Scientist: A phenylalanine sits in one loop of our target, close to a pair of valines and flanked by lysines. The protein is a PRC-barrel domain-containing protein from Actinomycetes, possibly just one domain of it, and the design is a 78-residue minibinder.

Target: MSILVQDLNQWKSAPVLDVSDAKIGTLASVYVDAATDEWLFAAVETGVVGFKKAVLVPLDGAAVGRHDIRVAFSKETVKAAPSFGTDEELGPDDEPRIYVHYGMEYSPADTPSGRRLARR

Starting design: NYYNSFFSHQELQRLIDMFEAIIIAKYLPHLSEEEGDEFADRFDDELDKRPVESPEELYRFMLPFALRFLARVRRRRQ

Predicted structure:
């Protein structure tokens, strides 16, 4: 996963596929652990012009292909996750909601902001 | 297996967004967010079956698809 950090501009808008190769949307950005810089979530843009939104999907178990990323979750699961406007940054209350949606244990990071996630 | 050898994925997405803006403004101005999500999902499925080779071809594919989608929505609302 760290190889993509150096080429994120080249990967912008790459297809993001679900566990069964169905397209969820396109890659908008990544969210990392604010303390360790470990890649945790892809921010995936979905919908049509006028209704575009972003959802986060865990990168745990993801496979990076030649021109796409396949995540280990179904499109149905990802589409049901909390969504955000494409111009919005993830808010502090959004982090625990996303973790709960994916069955992940959340605690605020030991950082000045208390934030676990940072956008790259 | 979503890959189009005639466009970068950034070019393809830019063209799709541009043509969606044109088509929605003219034909689909009253879609709900849910109907917009459905449009995007169904379009992705169709594009995967039939890669296109030029911007002109993409629009000629998208417009009839959008009109068929609109007819589906209208039938559902009756």
């Amino acid at each position: 996963m760290s190889i993509l950090v150096q080429d994120l501009n080249q990967w912008k808008s790459a297809p993001v596929l679900d566990v069964s190769d169905a397209k969820i949307g396109t890659l908008a950005s990544v969210y990392v652990d604010a303390a360790t810089d470990e890649w945790l979530f892809a921010a995936v843009e979905t919908g049509v012009v006028g209704f575009k939104k972003a959802v986060l999907v865990p990168l745990d178990g993801a496979a990076v292909g030649r021109h796409d990323i396949r995540v280990a979750f179904s499109k149905e699961t990802v589409k049901a996750a909390p969504s955000f406007g494409t111009d919005e940054e993830l808010g502090p209350d959004d982090e625990p909601r996303i973790y709960v949606h994916y069955g992940m244990e959340y605690s605020p990071a030991d950082t000045p902001s208390g934030r676990r996630l940072a956008r790259r | 297996n979503y890959y189009n050898s005639f466009f970068s994925h950034q070019e393809l997405q830019r063209l799709i967004d541009m043509f969606e803006a044109i088509i929605i403004a003219k034909y689909l101005p009253h879609l709900s967010e849910e109907e917009g999500d459905e449009f995007a999902d169904r379009f992705d499925d169709e594009l995967d079956k039939r890669p296109v080779e030029s911007p002109e071809e993409l629009y000629r594919f998208m417009l009839p698809f959008a009109l068929r989608f609109l007819a589906r929505v209208r039938r559902r609302r009756q």

Colleague: That is the target's F51, near V48, V49, K52 and K53. Every structure and outcome here is computed rather than measured, with each effect drawn from comparing predicted interfaces. Each mutant is judged against the template, the best design so far.

Scientist: True or false: a binder with D17W and D41M is predicted to outperform the template.

Colleague: False, it falls far behind. In helix 1, D17 packs against target V49 and forms a salt bridge with K52. In helix 2, D41 pairs with target K75 and K79. Neither replacement carries a charge, and the mutant has no reliable pose, though the blame can't be divided.

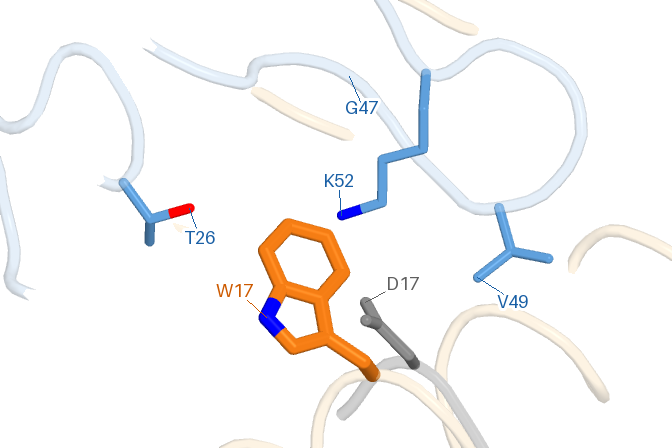
D17W laid onto the template's pose near target V49 and K52, with the old side chain gray, the new one orange and target residues blue. Dashes in these pictures mark polar contacts in a single prediction; the text follows the consensus of the predictions, so the two can differ.

Scientist: Is D17F alone a stronger or weaker binder?

Colleague: Much weaker, as modelled, with no settled pose. Phenylalanine might suit the greasy V49, but it cannot pair with K52 and may be too bulky.

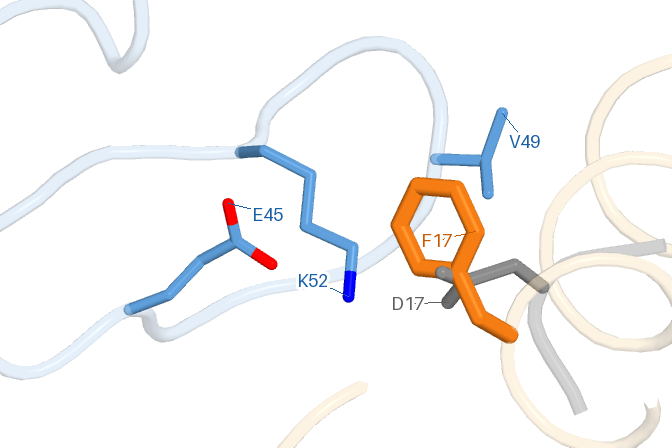
D17F laid onto the template's pose near target E45, V49 and K52.

Scientist: Does E20K raise, lower or preserve predicted binding?

Colleague: It lowers it sharply. The binder's E20, in helix 1, lies against target V48 and V49 and hydrogen-bonds to the V49 backbone. The mutant's position is uncertain, plausibly because lysine cannot accept that bond and brings positive charge to a lysine-rich surface.

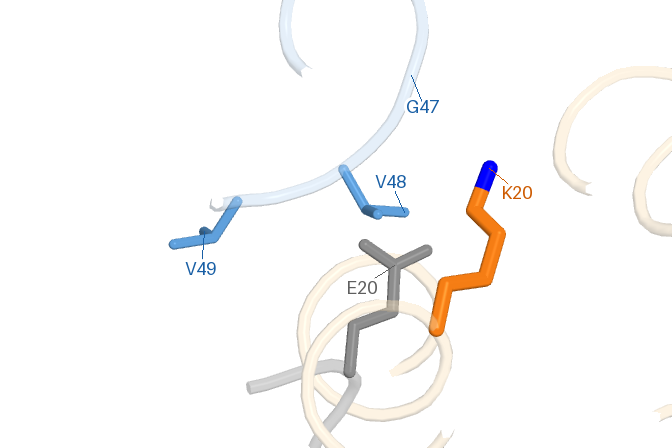
E20K beside target G47, V48 and V49.

Scientist: Would Y3V with H9E be an improvement?

Colleague: No, a large predicted step backward. The binder's Y3, in the opening loop, rests on target H67. Its H9, in helix 1, packs against target S13 and A14 and hydrogen-bonds to the backbone of target Q10 and K12. Both rings go, and no dependable pose remains. Either edit could be responsible.

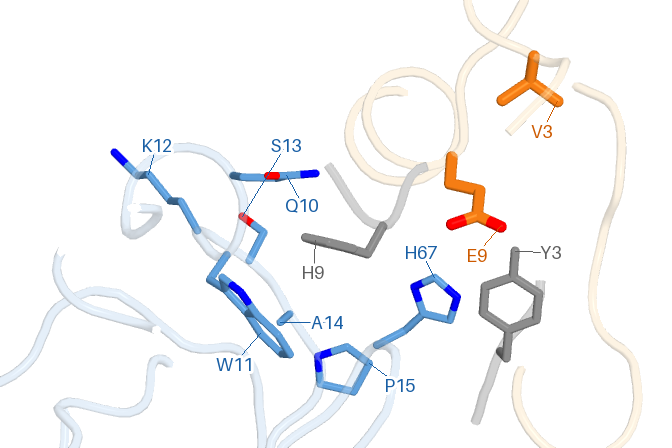
Y3V and H9E laid onto the template's pose near target Q10, K12, S13, A14 and H67.

Scientist: Do A21I and L31K together leave binding intact?

Colleague: No, they are predicted to impair it. The binder's A21, in helix 1, only grazes target V49, and its loop residue L31 just brushes F51. Isoleucine adds bulk and lysine adds charge beside this hydrophobic patch, but with the docking unresolved, neither can be singled out.

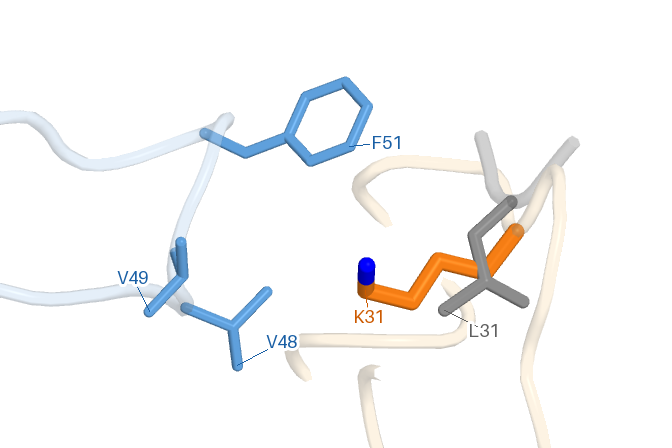
L31K near target V48, V49 and F51.

Scientist: True or false: D41N should beat the template.

Colleague: False, it is expected to do far worse, and it finds no clear pose. Asparagine keeps roughly the shape of aspartate without its charge, which suggests that target K75 and K79 need an acid opposite them.

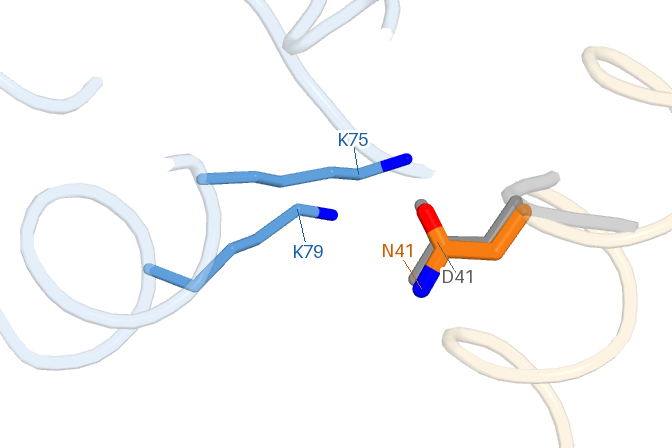
D41N laid onto the template's pose near target K75 and K79.

Scientist: Is Q10L with D41Y stronger or weaker?

Colleague: Far weaker in the prediction, with no trustworthy pose. The binder's Q10, in helix 1, hydrogen-bonds to the backbone of target N9 and K12, which a leucine side chain cannot do. But tyrosine also removes the charge at 41, so the cost of Q10L itself is unknown.

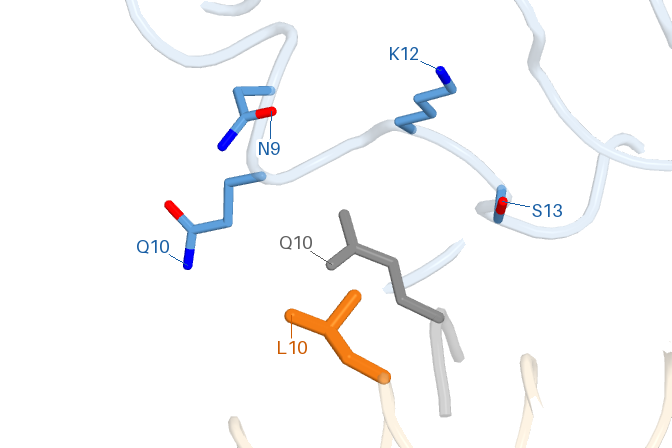
Q10L laid onto the template's pose near target N9, Q10, K12 and S13.

Scientist: What do Y2Q and I24Y together do to binding?

Colleague: They lower it, as computed, and leave the placement uncertain. The binder's Y2, in the opening loop, packs on target P15 and K23, while I24, in helix 1, meets V48. Glutamine gives up a broad ring and tyrosine may crowd the valine. Either might explain it.

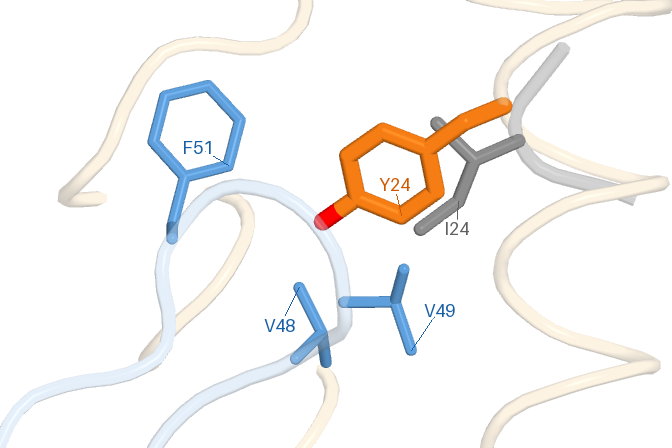
I24Y near target V48, V49 and F51.

Scientist: Is D44N predicted to improve on the template?

Colleague: No, it is a big step backward. The binder's D44, in helix 2, lies against target K23 and forms a salt bridge with it. The similarly shaped amide yields no convincing pose, which points to the missing charge.

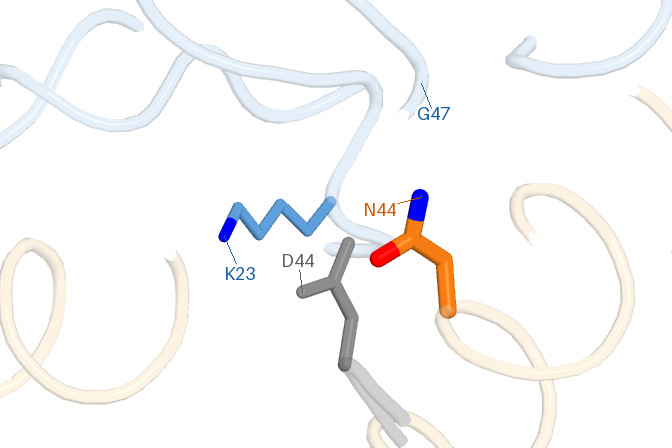
D44N near target K23 and G47.

Scientist: Does D37G leave binding intact?

Colleague: No, predicted binding suffers and the pose becomes doubtful. The binder's D37, in helix 2, pairs with target K53. Glycine removes that acid and may also loosen the helix.

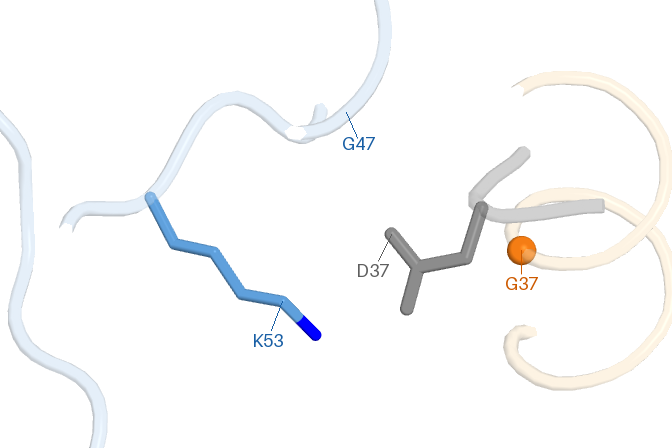
D37G laid onto the template's pose near target G47 and K53.

Scientist: True or false: D17E would outperform the template.

Colleague: False, it is predicted to underperform badly, without a firm pose. Glutamate keeps the charge facing target K52 but is one carbon longer. Since phenylalanine also fares poorly, the spot beside V49 seems to need aspartate's short reach.

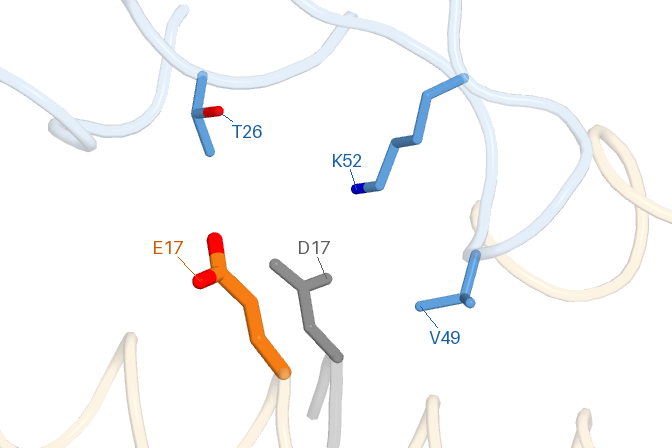
D17E near target T26, V49 and K52.

Scientist: Stronger or weaker with D44T?

Colleague: Much weaker, as modelled, and it docks nowhere reliably. Threonine, like asparagine, is polar but cannot form a salt bridge with target K23, so charge again looks important.

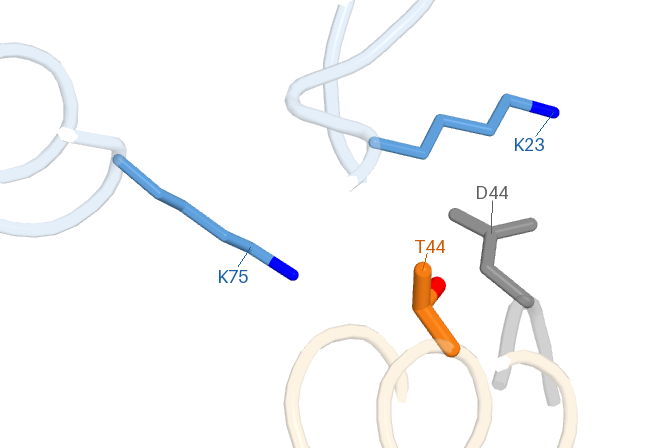
D44T near target K23 and K75.

Scientist: Does G36V raise, lower or preserve binding?

Colleague: It lowers predicted binding. The binder's G36, in helix 2, makes only glancing contact with target V48. The mutant lacks a clear pose, perhaps because a branched side chain takes up room the target's loop needs.

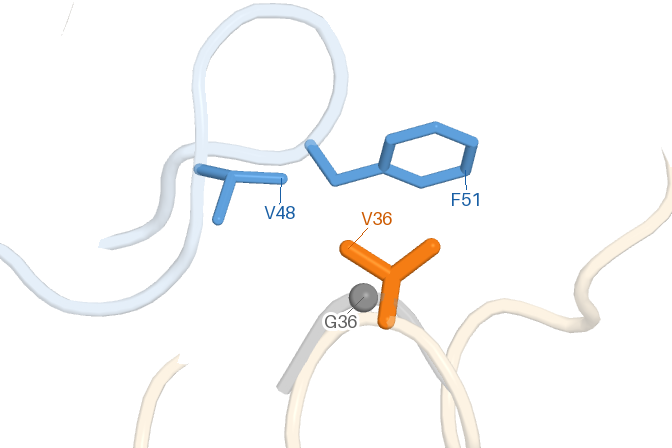
G36V near target V48 and F51.

Scientist: Would D37E be an improvement?

Colleague: No, a predicted step backward, with the pose in doubt. Glutamate could in principle still pair with target K53. With glycine also losing ground, I infer that both the acid and its length matter.

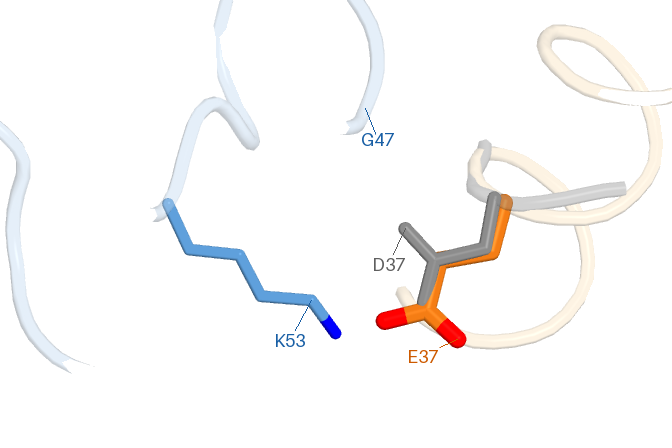
D37E laid onto the template's pose near target G47 and K53.

Scientist: Does binding survive L31G?

Colleague: It is severely impaired in the prediction, and no pose stands out. The leucine's faint contact with target F51 hardly explains that. It may instead support the binder's loop between helices 1 and 2.

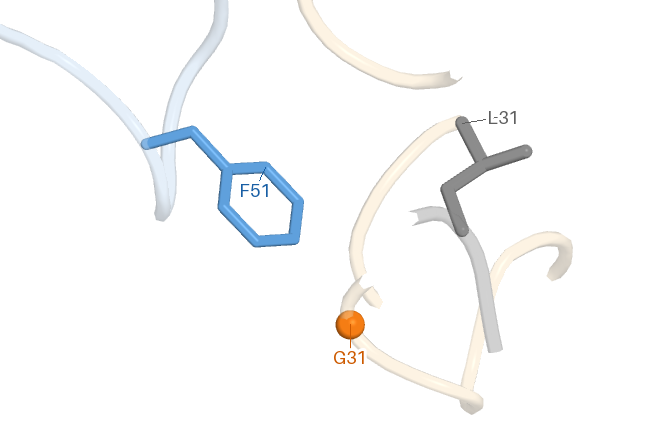
L31G laid onto the template's pose near target F51.

Scientist: True or false: P64G is expected to beat the template.

Colleague: True, by a wide margin, so it becomes the template. Position 64, in the binder's helix 3, has no lasting target contact with either residue. Elsewhere, binder A21 now packs on V49 and D41 on K75, while D17 stops packing on V49. Proline disrupts helical hydrogen bonding, so removing it may let the fold settle, but the contacts don't establish that.

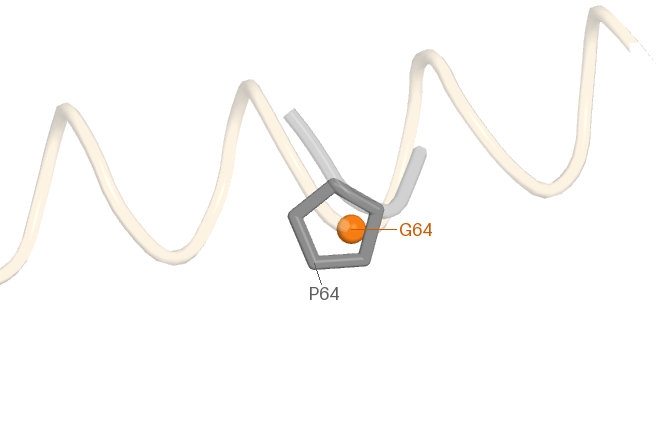
P64G, with no target residue close enough to be drawn.

Scientist: On that template, is S5P stronger or weaker?

Colleague: Stronger, as predicted, and it is carried forward. Neither residue at this position in the binder's opening loop holds a contact with the target. Binder H9 now packs on target H67 and hydrogen-bonds to its backbone, giving up its bond to target Q10. Binder Q10 trades its hydrogen bond to K12 for packing, and D41 loses its packing on K75. Proline may stiffen the loop and so reposition the start of helix 1.

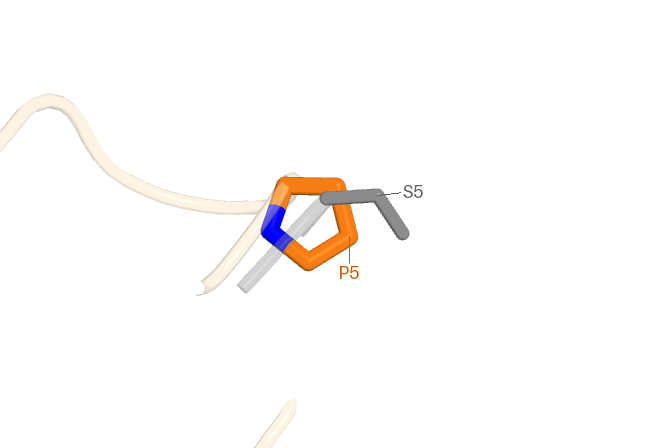
S5P, with no target residue near enough to show.

Scientist: What does E20G do to predicted binding?

Colleague: It lowers it greatly, so E20 stays. Glycine loses the packing on target V48 and V49 and the bond to the V49 backbone. Binder H9 also leaves H67, and binder Q10 stops packing on K12. New packing of binder Q13 on T26 and L31 on F51 doesn't compensate. Together with E20K, this suggests that glutamate's reach and hydrogen bonding anchor the target's loop.

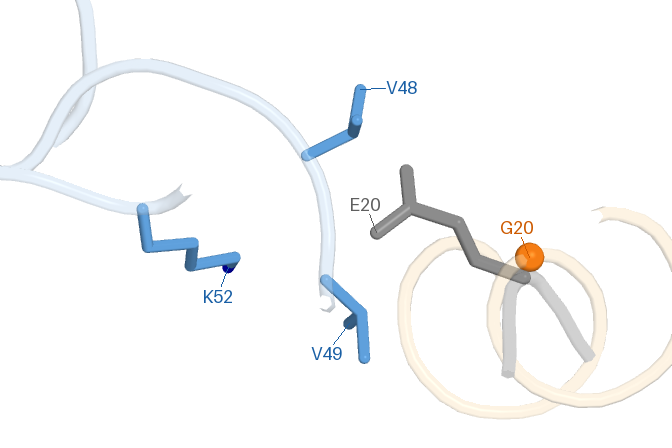
E20G near target V48, V49 and K52.

Scientist: Is L12W with S32T an improvement?

Colleague: Yes, a predicted improvement, and both edits are kept. Binder position 12, in helix 1, has no sustained target contact before or after, and loop position 32 skims F51 either way. H9 loses packing on target P15 and its bond to H67, and E20 loses packing on V49. The contacts don't explain the gain, and neither edit can take the credit alone.

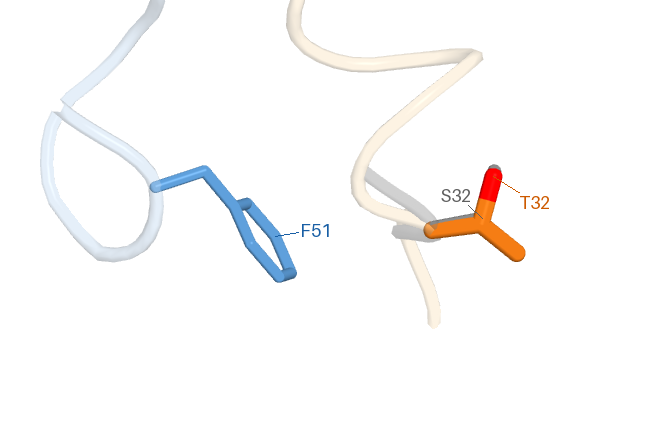
S32T near target F51.

Scientist: Which design is best overall?

Colleague: The one carrying S5P, L12W, S32T and P64G. It is predicted to bind far better than the start, with a confidently modelled interface.

Final design: NYYNPFFSHQEWQRLIDMFEAIIIAKYLPHLTEEEGDEFADRFDDELDKRPVESPEELYRFMLGFALRFLARVRRRRQ

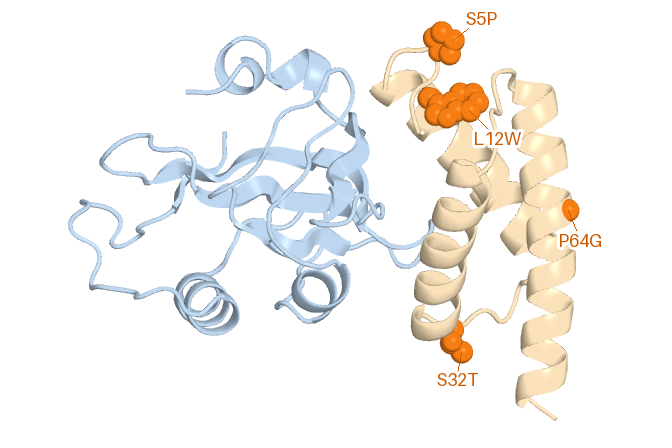
The final complex, with the target pale blue, the binder pale orange and the side chains that differ from the start as orange spheres.

Scientist: So what does this target want from a binder?

Colleague: The predictions favor acids facing its lysines: binder D17 at K52, D37 at K53, D41 at K75 and K79, and D44 at K23. Aspartate beats glutamate at 17 and 37, even though D17 ends up near the like-charged target E45. Binder E33 also pairs with K53, but is untested.

Around target V48 and V49, they favor E20 for its backbone hydrogen bond and a small residue at 36, with A21, I24 and F39 supplying packing. Binder Y2, Y3, H9 and Q10 hold another edge, though their individual worth is unresolved.

They argue against neutralizing those acids, lengthening the ones at 17 and 37, adding bulk at 36 or stripping the side chain from L31. The predicted gains come from keeping the main contact residues and adjusting the binder around them, above all by replacing the proline in helix 3.